Side-chain changes in a minibinder against a DUF4296 domain-containing protein

The target was a DUF4296 domain-containing protein from Saprospiraceae, and the sequence used may represent one domain of it. Its binding site was almost entirely helical, with nonpolar patches interspersed with charged side chains.

Target sequence: MKNFYLFFLFFVIVISCNRDQKKVPIQEDMMVNVLTDLYFVEAYFESLSGNLKDSMIAVKKLEVLAKYGLTDSIFNEAGKYYSRNDKLMEQIENKVVEQVDKLIKVDSLKQKN

Starting sequence of the 87-residue minibinder: SSDSEDAAEDARNPRRAVSRKLRKAFDPGYVRRGYRDFVEILEEIAERVREGRDIAAIRRRLREWLEIAPALLRPLIERVLALAERA

Co-folded model of the target and the binder:
């Protein structure tokens, strides 16, 4: 009988620890910046030919993440967080589109100079 | 067909094109598989070098890859290129 109470108490402690895993692994503004950079990496390599472009894009992702002090593990946790909610994912995608459009316009203006 | 409709809609809808590119980035195994696949292809190239096949084309290709390769991949490419340079 006493062993059931100790087991139940241990189980409750484990559940409490899992709540800390719900924190946002990457803040939304940083996530938008990371995803925007990954968009341009993919666009750059897709303009090139070669048998290994997909493998290079995948590994280049680590260099993008390192620019923001991020690991692949942290990025994958953030991907799960944002992908679980369709509204949140749509919000992220909209912000990436807006940022891509702005950066393309800025590049066009620099070419005038 | 649905492929034709998707391509036409992507041309008219840049958001959908962005969404497709981003979902690839969210694959949790993407980086590990990419690195593994790259190593496997370099091992195949090294075997061709040891067999004396296509040495000039291999040197040219590896030098081109070094121009654009991520830093993590450079030592691997350089090792195979060194083998090809001495062949």
């Amino acid at each position: 009988m006493k062993n059931f109470y100790l087991f139940f108490l241990f189980f409750v402690i484990v559940i409490s620890c899992n709540r800390d895993q719900k924190k946002v692994p990457i803040q939304e503004d940083m996530m938008v910046n990371v995803l925007t950079d990954l968009y341009f990496v993919e666009a750059y390599f897709e303009s090139l030919s070669g048998n290994l472009k997909d493998s290079m894009i995948a590994v280049k992702k680590l260099e993008v993440l390192a620019k923001y002090g991020l690991t692949d593990s942290i990025f994958n946790e953030a991907g799960k967080y944002y992908s679980r909610n369709d509204k949140l994912m749509e919000q992220i995608e909209n912000k990436v589109v807006e940022q891509v459009d702005k950066l393309i316009k800025v590049d066009s203006l620099k070419q005038k100079n | 067909s649905s492929d034709s409709e998707d391509a036409a809609e992507d041309a008219r809808n840049p958001r959908r094109a962005v969404s497709r590119k981003l979902r690839k980035a969210f694959d949790p195994g993407y980086v590990r598989r990419g690195y593994r696949d790259f190593v496997e292809i370099l091992e195949e190239i090294a075997e061709r070098v040891r067999e004396g096949r296509d040495i000039a084309a291999i040197r040219r290709r590896l030098r081109e890859w070094l121009e654009i390769a991520p830093a993590l991949l450079r030592p691997l490419i350089e090792r195979v290129l060194a083998l090809a340079e001495r062949a």

All structures and outcomes reported here were computed from a structural model and, though plausible, have not been verified by experiment.

In the starting design, binder helix 2 lay against a surface that included target Leu35, Tyr39, Glu93 and Val96. Binder helices 3, 4 and 5 gathered around the target segment from Phe45 to Glu63. Each variant was made from the best design so far, termed the baseline, and compared with it.

The first variant changed binder Val18 to Arg and Val31 to Ala, a pair expected to hurt greatly. Val18, in helix 2, had rested against target Tyr39, Val96 and Val97, and Val31, in helix 3, against target Lys61 and Leu62. The variant could not be placed reliably on the target. A charge in the first patch or lost bulk in the second could have been responsible.

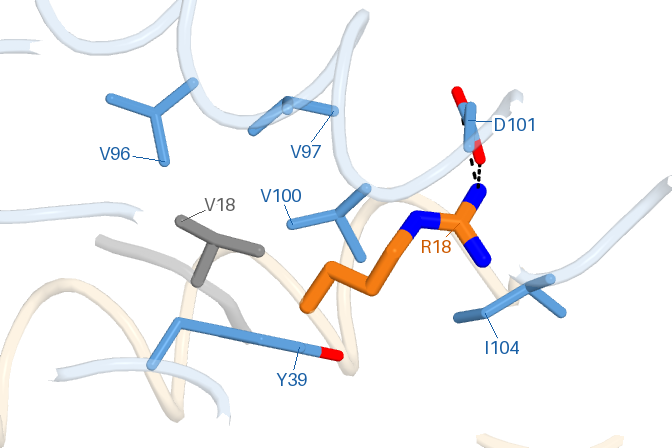
Binder Val18 to Arg, with the old side chain in gray, the new one in orange and target residues, including Tyr39, Val96 and Val97, in blue. Each close-up shows one of several predicted models, with close polar atoms joined by dashes; the text follows the consensus of the predictions, so the two can differ.

Changing binder Ala71 to Leu is expected to hurt severely. Ala71, in helix 5, had formed a backbone hydrogen bond to target Glu63, and no dependable complex emerged with leucine. Since that bond needed no particular side chain, the larger residue may have obstructed the close approach of the backbone.

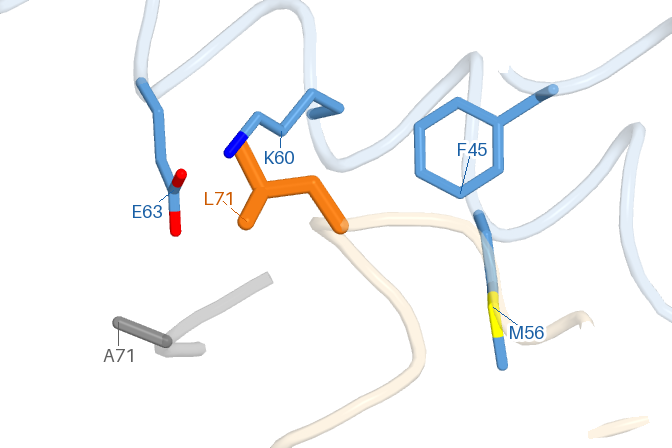
Binder Ala71 to Leu, overlaid on the earlier pose, near target Phe45, Met56, Lys60 and Glu63.

Binder Ser19 to Val is expected to make little difference, and the baseline stayed as it was. The serine, in helix 2, had both touched and hydrogen-bonded to target Glu93. Valine kept the contact but lacked the hydroxyl for the bond, and the salt bridge from binder Arg15 to target Glu90 also disappeared. These polar interactions were apparently dispensable, or their loss was offset.

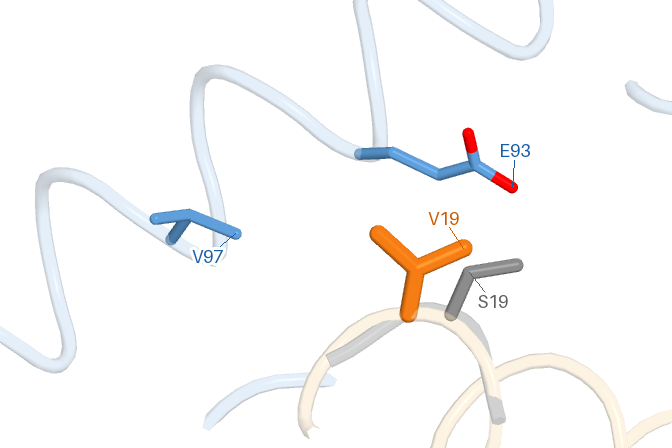
Binder Ser19 to Val beside target Glu93 and Val97.

The next variant combined binder Trp65 to Met with Ala69 to Val, and is expected to hurt substantially. Trp65, in helix 4, had covered target Leu52 and Met56, while the loop residue Ala69 only grazed Met56. The binding arrangement became uncertain. Flexible methionine may have been a poor substitute for the broad ring, or valine may have crowded the loop.

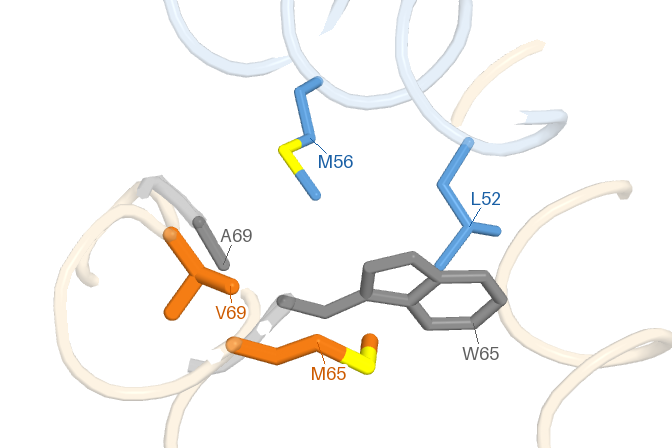
Binder Trp65 to Met and Ala69 to Val, with target Leu52 and Met56.

Together, binder Ser19 to Pro and Val31 to Ile are expected to hurt badly. The original residues had met target Glu93 and the Lys61 and Leu62 pair, respectively, but the new contacts could not be established. Proline lacks the backbone hydrogen that a helix uses for bonding, so distortion of helix 2 was plausible, although a cost from isoleucine could not be excluded.

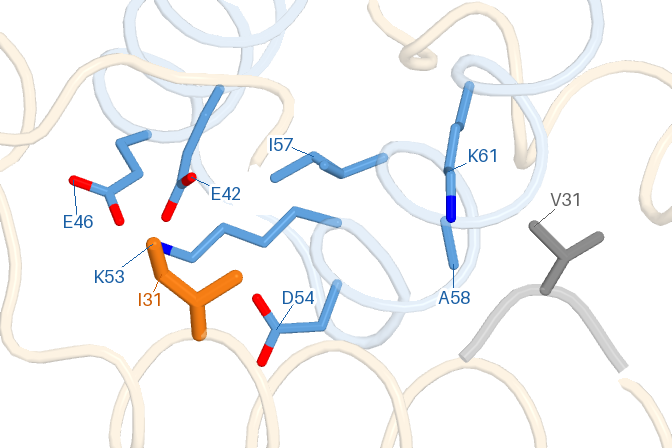
Binder Val31 to Ile, overlaid on the earlier pose, with target residues including Ile57, Ala58 and Lys61.

Binder Val18 to Leu is expected to help greatly, and this variant became the baseline. Leucine lay against the same target residues as valine had: Tyr39, Val96 and Val97. With the partners unchanged, the gain probably reflected a better fit of the longer side chain to this nonpolar patch. Leucine also suits a helical backbone better than valine, which may have steadied helix 2.

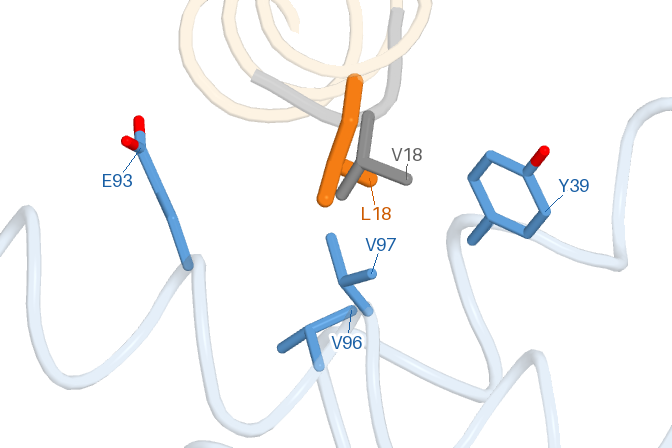
Binder Val18 to Leu among target Tyr39, Glu93, Val96 and Val97.

On the Leu18 baseline, binder Trp65 to Phe is expected to hurt markedly. Tryptophan had spanned target Leu52 and Met56, whereas phenylalanine reached only Leu52, and the binder shifted. Binder Arg15 lost the salt bridge it made to target Glu93 in this baseline. New contacts from binder Arg15 to target Val97 and from binder Leu22 to target Val96 did not compensate. The larger ring thus seemed necessary to cover this nonpolar surface.

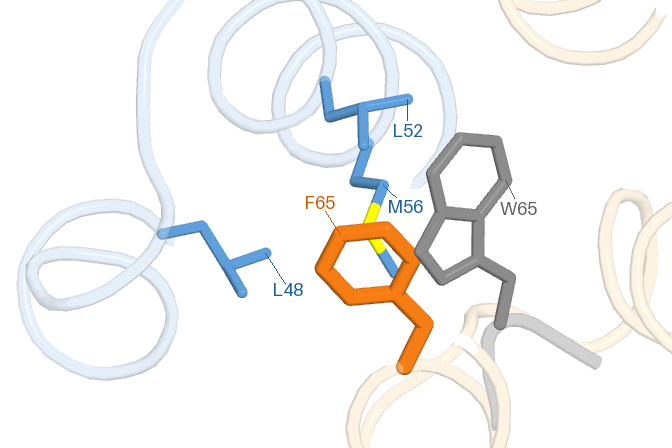
Binder Trp65 to Phe near target Leu48, Leu52 and Met56.

A single change in a binder loop, Asp27 to Thr, is expected to hurt considerably. Asp27 had made only glancing contact with target Asn76, yet the variant had no trustworthy placement. The contacts did not explain this result. Aspartate often stabilizes turns and helix ends, and it may have done so between helices 2 and 3.

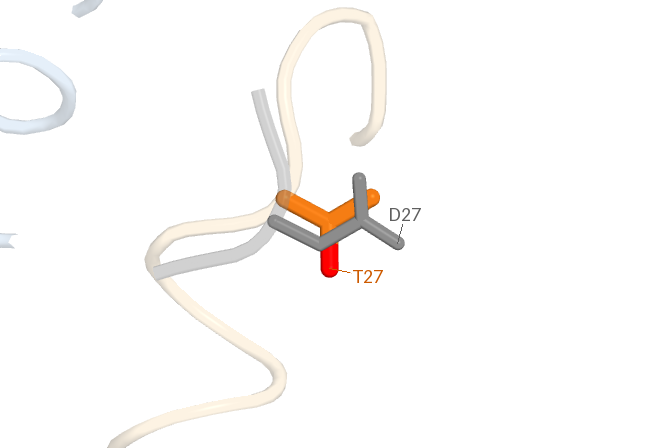
Binder Asp27 to Thr, with no target residue near enough to be shown.

The variant carrying binder Leu22 to Asn and Lys24 to Met is expected to hurt a great deal. In the baseline, Leu22 of helix 2 sat against target Leu35 and Met89. Asparagine merely brushed target Tyr39, Met89 and Glu93, and the binder adopted a different pose. Position 24 had no stable target contact before or after, so lost nonpolar packing at position 22 was the likelier cause, though it was not tested alone.

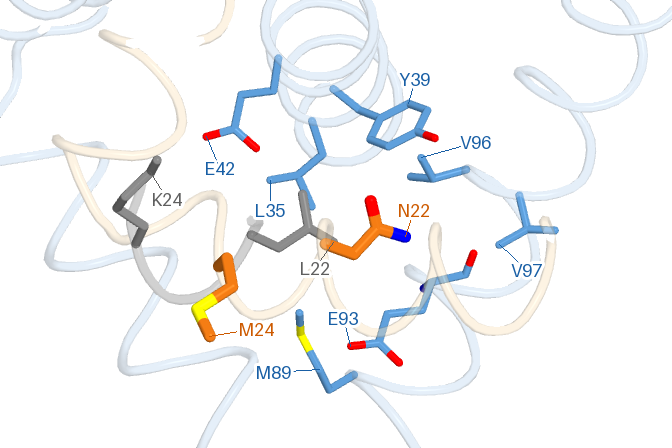
Binder Leu22 to Asn and Lys24 to Met, with target residues including Leu35, Tyr39, Met89 and Glu93.

Binder Val31 to Asp is expected to hurt severely. Valine had nestled against target Lys61 and Leu62, and no reliable complex was obtained with aspartate. Although the nearby lysine offered an opposite charge, a short carboxylate was probably ill suited to lying against leucine and the hydrocarbon stem of lysine.

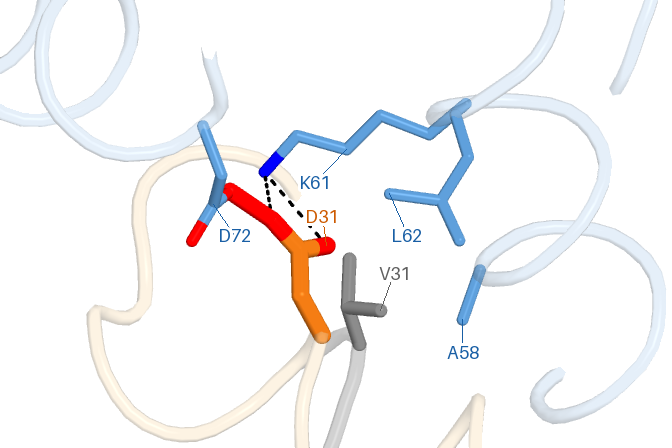
Binder Val31 to Asp near target Ala58, Lys61, Leu62 and Asp72.

Two changes in binder helix 2, Leu22 to Tyr and Phe26 to Trp, are jointly expected to hurt greatly. Leu22 had contacted target Leu35 and Met89, and Phe26 had occupied a pocket formed by target Met31, Leu35, Phe75, Gly79 and Met89. The position of the variant was unresolved. Enlarging both side chains, a helical turn apart, may have overfilled their shared space.

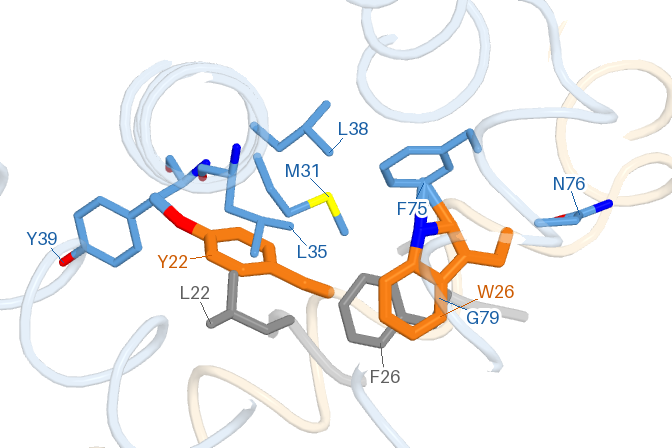
Binder Leu22 to Tyr and Phe26 to Trp, with target residues including Met31, Leu35, Tyr39 and Phe75.

Pairing binder Leu18 to Glu with Leu72 to Val is expected to hurt substantially. Leu18 had lain on target Tyr39, Val96 and Val97, and Leu72, in helix 5, on target Val59. The variant gave no credible binding arrangement. Burying a charge in a nonpolar patch is usually costly, but the shorter residue at position 72 could also have contributed.

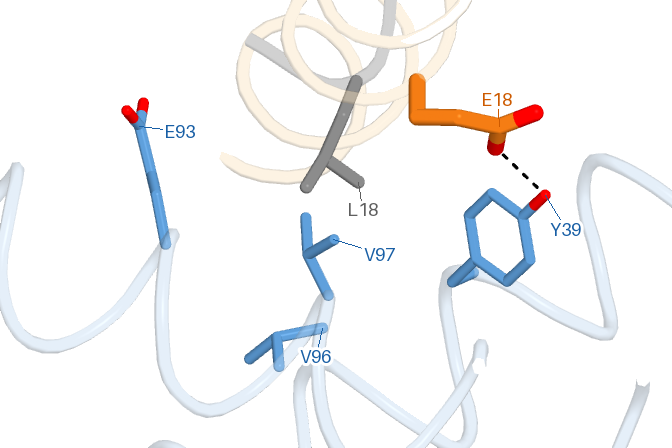
Binder Leu18 to Glu beside target Tyr39, Glu93, Val96 and Val97.

Another variant changed binder Lys24 to Thr and Val31 to His, which is expected to hurt markedly. Neither residue at position 24 engaged the target steadily. Histidine kept the contact with target Leu62 but lost that with Lys61, the binder moved, and its Arg15 no longer formed a salt bridge with target Glu93. The larger, more polar ring may have fitted poorly in the space that valine had filled.

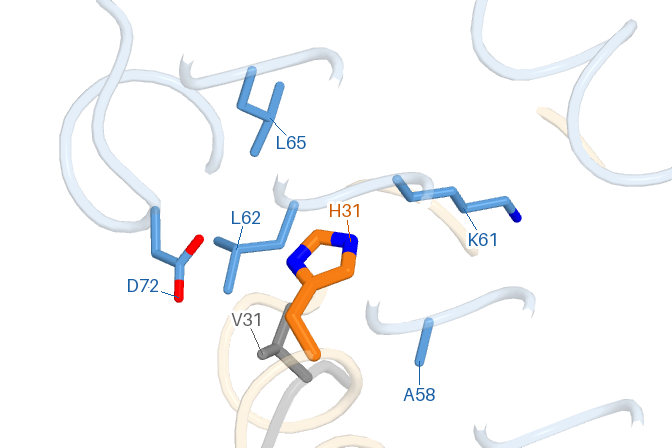
Binder Val31 to His, with target residues including Ala58, Lys61, Leu62 and Leu65.

Binder Leu18 to Phe, combined with Phe26 to Gly, is expected to hurt severely. Leu18 had covered target Tyr39, Val96 and Val97, and binder Phe26 had filled the pocket around target Leu35 and Phe75. Where the variant would sit remained unclear. Glycine would leave that pocket empty and could loosen helix 2, while phenylalanine may have been too bulky at position 18.

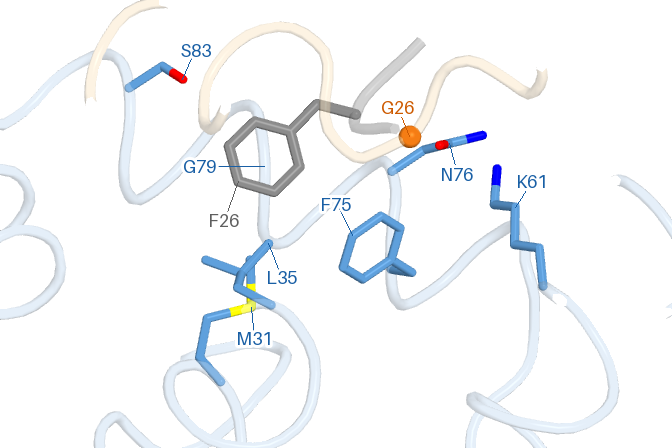
Binder Phe26 to Gly, with target residues including Met31, Leu35, Phe75 and Gly79.

In binder helix 5, Leu73 to Pro is expected to hurt badly. Leucine had pressed against target Met56 and Val59, and the variant could not be positioned with confidence. Proline probably removed much of that nonpolar contact and may also have altered the start of the helix, close to the backbone bond with target Glu63.

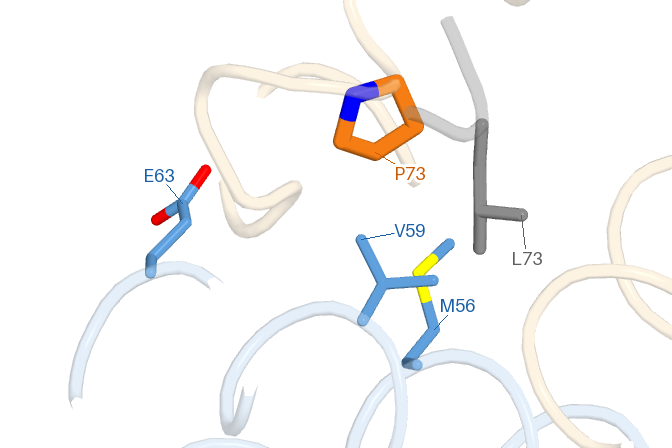
Binder Leu73 to Pro near target Met56, Val59 and Glu63.

Changing binder Lys21 to Gly and Phe26 to Tyr is expected to hurt greatly. Lys21, in helix 2, had lain along target Tyr39 and Glu42 and formed a salt bridge with the latter, while Phe26 sat in its nonpolar pocket. No well-defined complex resulted. Glycine could supply none of the lysine's side-chain contacts, and the tyrosine hydroxyl may have lacked room or a bonding partner, but the two effects could not be separated.

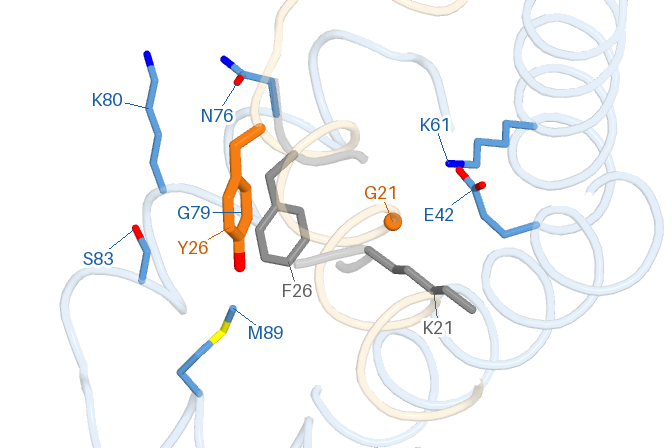
Binder Lys21 to Gly and Phe26 to Tyr, with target residues including Glu42, Gly79, Ser83 and Met89.

Binder Ser19 to Val, together with Glu78 to Arg, is expected to help, and both changes were carried into the baseline. Serine had hydrogen-bonded to target Glu93, whereas valine settled among target Tyr39, Glu93, Val96 and Val97. Position 78, in helix 5, had no consistent target contact with either side chain. Nearby in helix 2, binder Arg15 moved its salt bridge from target Glu93 to Asp101, and binder Arg16 took over its hydrogen bond to target Asn94. Binder Leu22 gained contact with target Leu38, and binder Leu18 lost contact with target Val96. Ser19 to Val alone had made little difference in the starting design, so its broader packing here may have depended on Leu18, on Arg78 or on both, and the gain could not be assigned to one change.

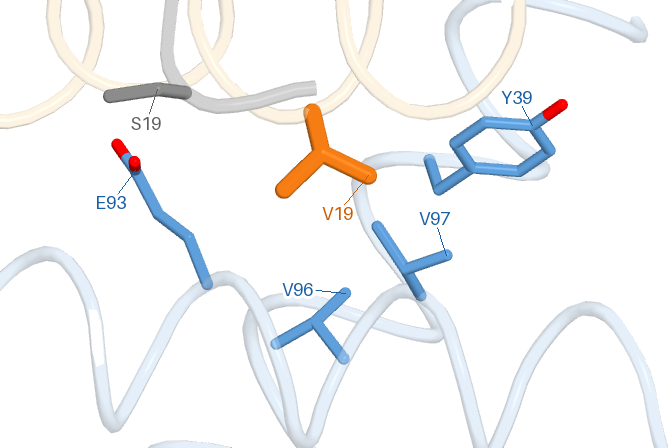
Binder Ser19 to Val, with the earlier binder overlaid on the new pose, among target Tyr39, Glu93, Val96 and Val97.

This variant was the best design overall. It differed from the start by Val18 to Leu, Ser19 to Val and Glu78 to Arg, which together are expected to help greatly, and its interface was predicted with confidence.

Final sequence: SSDSEDAAEDARNPRRALVRKLRKAFDPGYVRRGYRDFVEILEEIAERVREGRDIAAIRRRLREWLEIAPALLRPLIRRVLALAERA

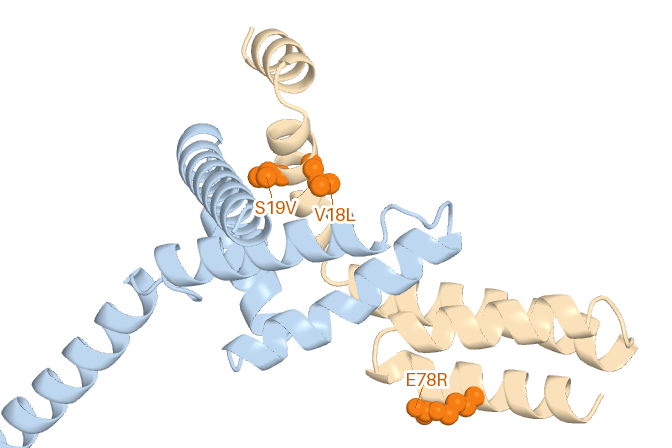
The whole final complex, with the target in pale blue, the binder in pale orange and the side chains that differ from the start as orange spheres.

The predictions favored a binder that fitted nonpolar side chains closely to two regions of this target. In the first, binder helix 2 placed Leu18 on target Tyr39, Val19 on target Tyr39, Val96 and Val97, Leu22 on target Leu35 and Leu38, and Phe26 in the pocket lined by target Met31, Phe75 and Met89. Leucine at position 18 was the only change shown to help on its own. Around this core, binder Arg15, Arg23 and Lys24 formed salt bridges with target Asp101, Glu93 and Glu42, respectively, although such pairings varied between designs. In the second region, the predictions favored a compact valine at binder position 31 against target Lys61 and Leu62, a broad tryptophan at 65 across target Leu52 and Met56, leucine at 73 on target Met56 and Val59, and a small alanine at 71, where the backbone met target Glu63. Binder Phe38, Ile68 and Pro70 also lay on target Met56 but were never varied.

The predictions disfavored a smaller ring at binder position 65, extra bulk at 71, a negative charge at 31, proline at 73 and threonine in place of the loop residue Asp27. On the less certain evidence of paired changes, they also argued against charged or polar residues at 18 and 22, larger aromatic side chains at 18, 22 and 26, and glycine or proline within helix 2.